Minibinder substitutions against prefoldin subunit 1

A lone tyrosine is the only aromatic residue in this largely helical site on the target, prefoldin subunit 1 from Pezizomycotina.

Target sequence: MSISNEALQKLVNEIQSQAIQAEQQISVVKSQISLKQREIRLLELTSTEVSTLPPSTNVYEGVGKIPTANVDKRLKSETKELKSDIDNLGKKLQYLETTYEKSTENIARILQSGGRA

Starting minibinder, 66 residues: SEELKAAIKETDKELFVLFDQLREAIERGASDEEIQRIIKRTRRSISVQFNLDRQLVEAEIAESNQ

This is the structural model for those sequences.
Amino acid sequence: MSISNEALQKLVNEIQSQAIQAEQQISVVKSQISLKQREIRLLELTSTEVSTLPPSTNVYEGVGKIPTANVDKRLKSETKELKSDIDNLGKKLQYLETTYEKSTENIARILQSGGRA
Amino acid sequence: SEELKAAIKETDKELFVLFDQLREAIERGASDEEIQRIIKRTRRSISVQFNLDRQLVEAEIAESNQ
């Protein structure tokens, strides 16, 4: 390919760099989501176990004797925060996946233009 | 937001036109200078595309945090 080969290659390289960065960030964000999902499962298991007790029943935590209703309220609050974190990470993941997909599509269109003439 | 979605749609249309212009210029044997100008416009439009996609996600996050 003799036409502006350097300029075409430079454009492709720039888009490929964006795709690589997106792919790396996708891996990090997926790991973050997985860790938070595991944390939610642990909180839900604890909440299920506590819910088998009468609300007035006291249980022991690291800070001493606590009514079951207070433990349940805290577990639900922490779960809500984690679910909000996961929702925001999911939107970041959607952006990164869109960036990756559009980058590969743009590369394909550029190579089709340069290779099919 | 509907304004961002419309801008994304217009940017996608512009990219399609630019890729067609690039293909046509290469087939015609256009000068390196003309091809580089089309590539420069294409690079800029790709940057706008990514910025608009990012802005849309940020707007969706802001709406869900209300």

All structures and binding changes here come from computation, and only experiments could confirm them. Each candidate is made from the best design so far, called the parent, and compared with it. Substituted residues always belong to the binder, and the partners they contact belong to the target.

1. The candidate has phenylalanine in place of Gln36, which grazes target Ala7, and lysine in place of Ile61, which rests on Asn88 and Lys91, both on binder helix 2. It is predicted to bind far more weakly. No reliable pose emerges. Repulsion between the new lysine and target Lys91 is conceivable, but neither substitution is isolated.

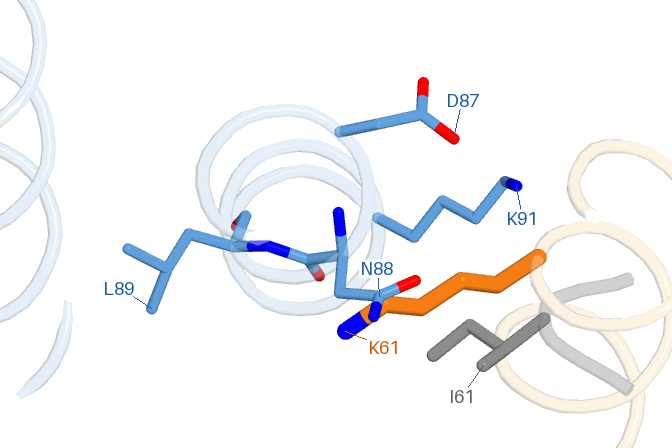
Lysine (orange) in place of Ile61 (gray), overlaid on the parent's pose, with target Asp87, Asn88 and Lys91 (blue). The close-ups each come from a single predicted structure, whose polar contacts are dashed; only those that persist from model to model count as bonds in the text.

2. Tryptophan goes in place of Phe19, which lies on helix 1 against target Asn106, Arg109 and Ile110, and leucine in place of Asp32, which hydrogen-bonds to Ser4 from helix 2. The candidate is far inferior by the score and cannot be placed with confidence. An oversized ring or leucine's inability to form that hydrogen bond could be responsible.

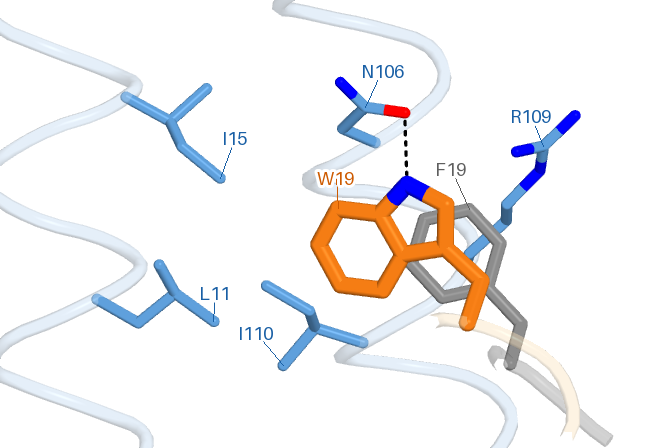
Tryptophan in place of Phe19, near target Asn106, Arg109 and Ile110.

3. Tyrosine in place of Phe19, beside target Asn106, Arg109 and Ile110, accompanies isoleucine in place of Phe50, which meets Gln18 and Thr99 from helix 2. Predicted binding is weaker. Tyr19 adds a hydrogen bond to Asn106, but Ile50 reaches only Gln18, while binder Arg54 loses Tyr95 and Val57 loses Lys91. Thinner packing along helix 2 may outweigh the new bond.

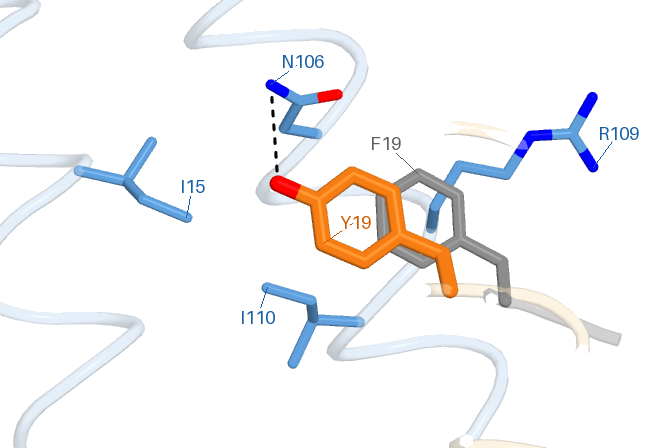
Tyrosine in place of Phe19, with target Ile15, Asn106, Arg109 and Ile110.

4. Tyrosine in place of Phe19, at the same patch, now comes with tyrosine in place of Ile26, a helix 1 residue that only brushes target Leu8, Ser113 and Gly114. The candidate is predicted to bind far more tightly and becomes the parent. Tyr19 retains the ring's packing, hydrogen-bonds to Asn106 and makes a backbone hydrogen bond with Ser113. Tyr26 settles against Gly114, although binder Ile46 loses Ile15. A large ring may suit the space beside glycine, but the gain belongs to the pair.

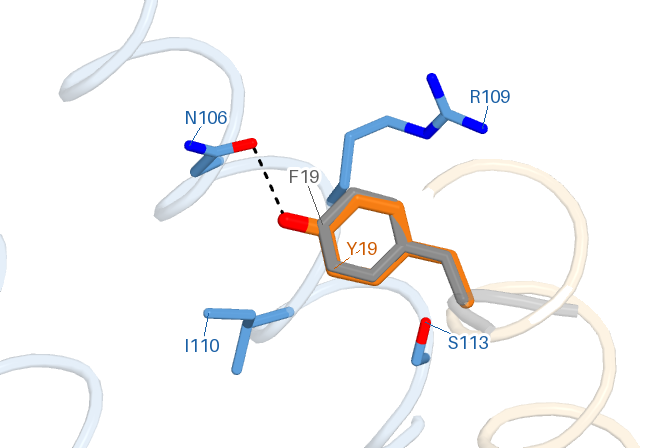
Tyrosine in place of Phe19, with target Asn106, Arg109, Ile110 and Ser113.

5. This candidate carries lysine in place of Arg23, which leans on target Ser113 from helix 1, and serine in place of Val57, which touches Lys91 and Tyr95 from helix 2. Predicted binding is about the same, so the parent stays. Lys23 keeps Ser113 and Ser57 keeps only Tyr95, suggesting that valine's contact with Lys91 contributes little.

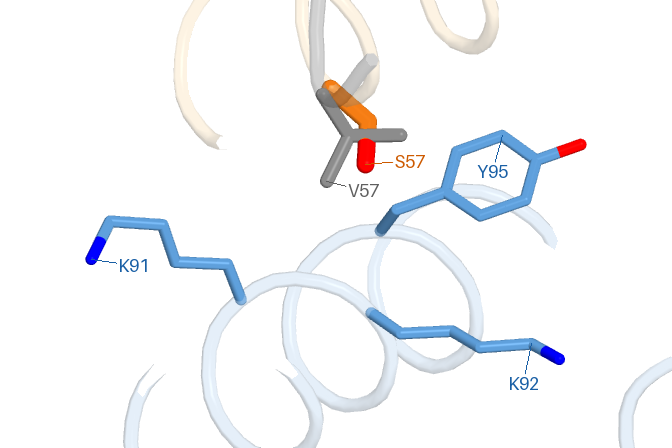
Serine in place of Val57, beside target Lys91, Lys92 and Tyr95.

6. Asparagine stands in place of Gln49, a helix 2 residue that lies against target Lys102 and hydrogen-bonds to Asn106. The candidate is comparable by the score and is not kept. The shorter amide bonds to Lys102 instead. Binder Phe50 trades Thr99 for Lys102, and Asp53 stops packing against that lysine; these exchanges may cancel.

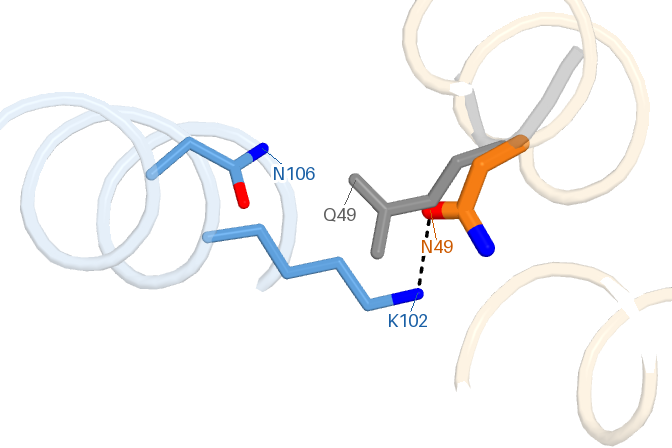
Asparagine in place of Gln49, with target Lys102 and Asn106.

7. The substitution is serine in place of Ala30, a loop residue with no lasting target contact. Predicted binding is essentially unchanged, and the parent remains. Serine finds no steady partner either, which probably explains the result.

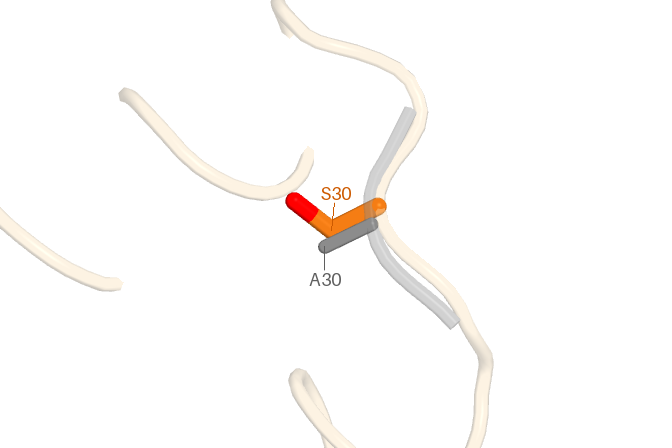
Serine in place of Ala30, with no target residue close enough to draw.

8. Tyrosine goes in place of Thr42, which touches target Leu11 from helix 2. This candidate is predicted to bind much more weakly. Tyr42 reaches Leu11 and Ile110, and binder Ile46 regains Ile15, but Tyr19 loses its hold on Asn106 and Ile110, hydrogen bond included. The new ring appears to compete with Tyr19 for space.

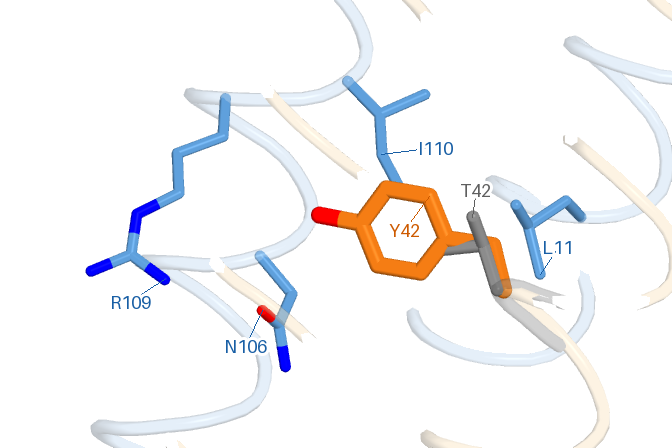
Tyrosine in place of Thr42, among target Leu11, Asn106, Arg109 and Ile110.

9. Helix 1 receives asparagine in place of Ile8, which scarcely reaches target Lys102, and tyrosine in place of Arg23, which contacts Ser113. The result is inferior by the score. Both new residues touch what the old ones do, so the contacts leave the decline unexplained.

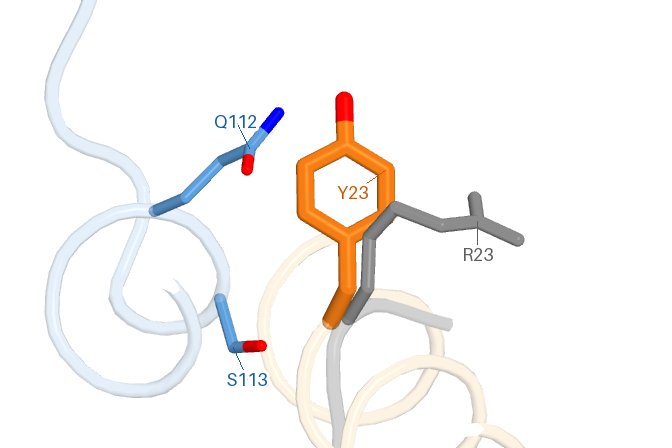
Tyrosine in place of Arg23, beside target Gln112 and Ser113.

10. The candidate has asparagine in place of Tyr19, which engages target Asn106, Arg109, Ile110 and Ser113, and threonine in place of Leu22, which also meets Ser113. Predicted binding is far weaker. Thr22 keeps Ser113, but Asn19 retains only Arg109. Helix 2 sheds contacts with Lys102, Ser103 and Asn106, while new ones form at target Ile3 and Ser4. Losing the ring is a likely cause, though threonine may contribute.

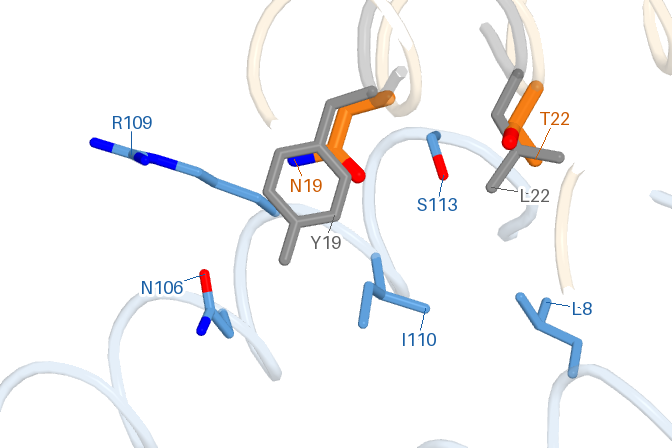
Asparagine in place of Tyr19 and threonine in place of Leu22, with target Asn106, Arg109, Ile110 and Ser113.

11. Asparagine appears in place of Arg43, which rests on target Leu11 from helix 2 and forms a salt bridge with Glu14. The candidate is roughly level by the score and is set aside. Asn43 keeps Leu11 and hydrogen-bonds to Glu14, while binder Asp32 gains hydrogen bonds to Ser2, Ile3 and Ser4. These may offset the lost salt bridge.

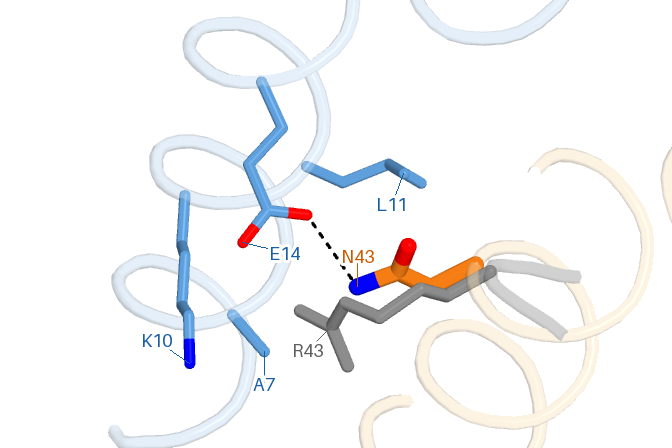
Asparagine in place of Arg43, near target Ala7, Lys10, Leu11 and Glu14.

12. Phenylalanine goes in place of Val57, which touches target Lys91 and Tyr95. The candidate is predicted to bind more tightly and becomes the parent. Phe57 keeps both partners and adds Lys92. The broad ring probably covers more of the tyrosine and the lysines' hydrocarbon stems than either valine or serine can.

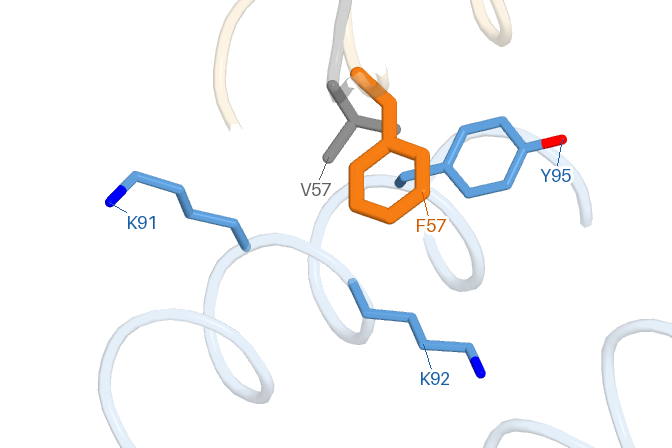
Phenylalanine in place of Val57, beside target Lys91, Lys92 and Tyr95.

13. Asparagine in place of Gln49, which contacts target Lys102 and Asn106, joins tyrosine in place of Phe50, now against Gln18, Thr99 and Ser103. Predicted binding hardly moves, and the parent stays. Asn49 hydrogen-bonds to Lys102, while Tyr50 meets Gln18 and Lys102 and hydrogen-bonds to Ser103 and Asn106. The added bonds may only repay the cost of removing polar groups from water.

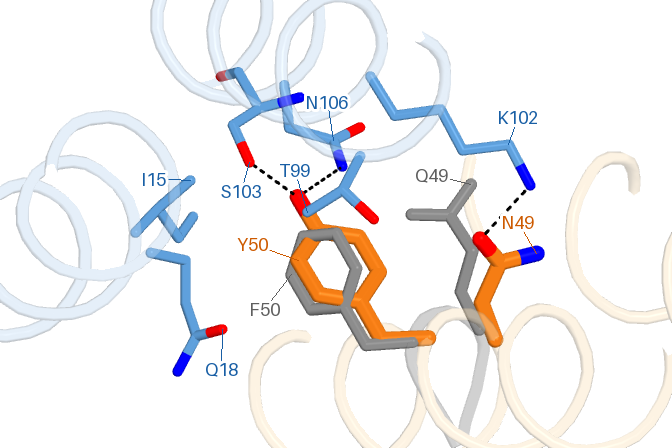
Tyrosine in place of Phe50 and asparagine in place of Gln49, with target Gln18, Lys102, Ser103 and Asn106.

14. Tyrosine in place of Phe50, against target Gln18, Thr99 and Ser103, is paired with valine in place of Ile61, against Asn88 and Lys91. The candidate is about equal by the score and is not adopted. Tyr50 keeps Gln18 and Thr99 and hydrogen-bonds to Ser103, but Val61 misses Asn88 and binder Ser64 loses its bond to Lys91. Small gains and losses may balance.

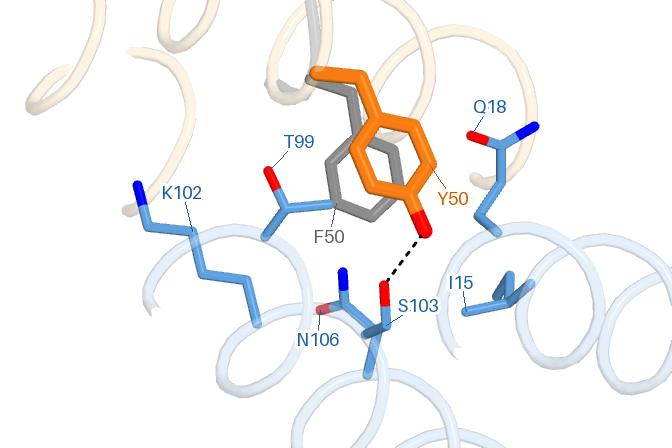
Tyrosine in place of Phe50, near target Gln18, Thr99 and Ser103.

15. Helix 2 takes tyrosine in place of Arg54, which lies along target Tyr95. Predicted binding is similar, leaving the parent in place. Tyr54 also contacts Tyr95, and binder Tyr26 gains a hydrogen bond to Asn5. Arginine and tyrosine both offer flat surfaces, which may serve equally here.

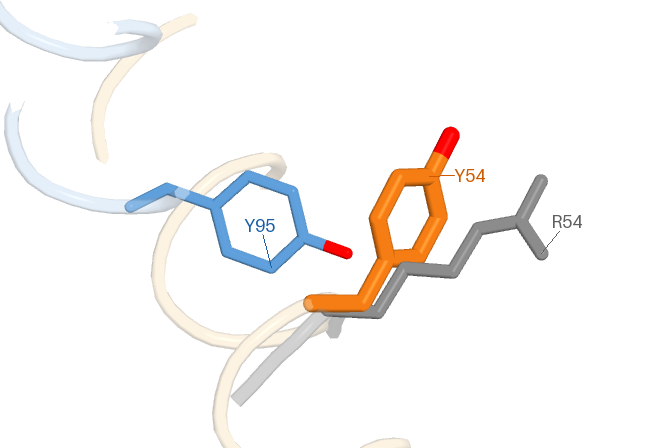
Tyrosine in place of Arg54, beside target Tyr95.

16. The candidate has proline in place of Leu22, which touches target Ser113, and asparagine in place of Asp32, which sits against Ser4 and hydrogen-bonds to it. It is far inferior by the score. Pro22 has no stable partner and Asn32 touches only Ile3. Binder Arg23 loses Ser113, and Tyr26 loses Leu8 and Gly114. Proline plausibly distorts helix 1, although the missing Ser4 bond may also matter.

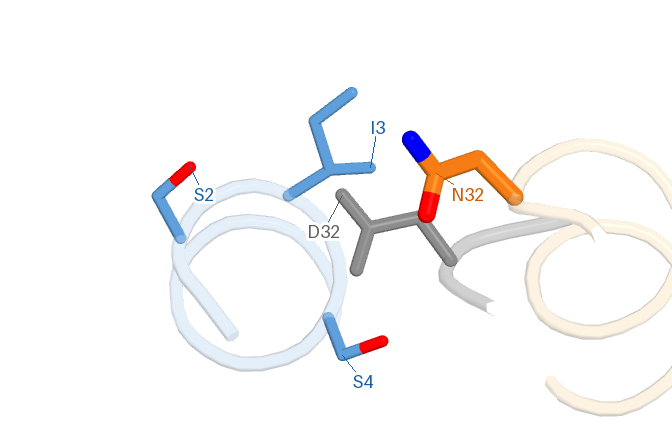
Asparagine in place of Asp32, with target Ser2, Ile3 and Ser4.

The best design overall is candidate 12, carrying tyrosine in place of Phe19, tyrosine in place of Ile26 and phenylalanine in place of Val57. It is predicted to bind far more tightly than the starting design, with a confidently modelled interface.

Final sequence: SEELKAAIKETDKELFVLYDQLREAYERGASDEEIQRIIKRTRRSISVQFNLDRQLFEAEIAESNQ

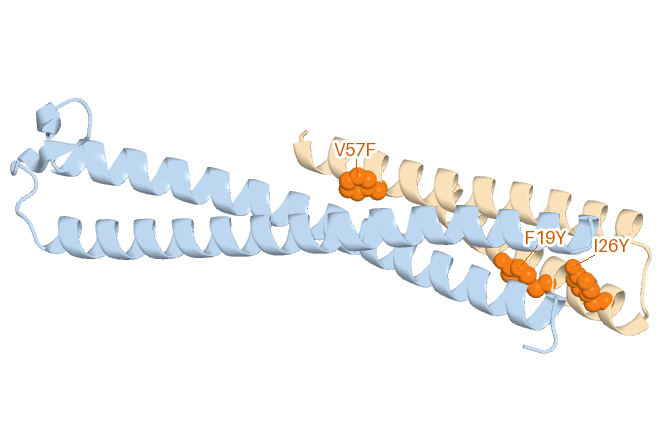
The whole final complex, with the target pale blue, the binder pale orange and the substituted side chains as orange spheres.

The predictions favor aromatic side chains at separate patches of this target. On binder helix 1, they favor Tyr19 and Tyr26 together: the first covers target Asn106, Arg109 and Ile110 while supplying a hydrogen bond, and the second reaches Leu8 and Gly114. On helix 2, they favor phenylalanine at position 57 against target Lys91, Lys92 and Tyr95, the only gain traced to a single substitution.

Supporting binder positions appear more flexible. The models accept phenylalanine or tyrosine at 50, either amide at 49, arginine or asparagine at 43 facing target Glu14, and arginine or tyrosine at 54. Extra hydrogen bonds alone do not ensure tighter predicted binding.

The predictions argue against tyrosine at 42, where it seems to displace Tyr19. With less certainty, because these substitutions come in pairs, they also disfavor tryptophan or asparagine at 19, proline at 22, isoleucine at 50, lysine at 61, and giving up the hydrogen bond from binder Asp32 to target Ser4.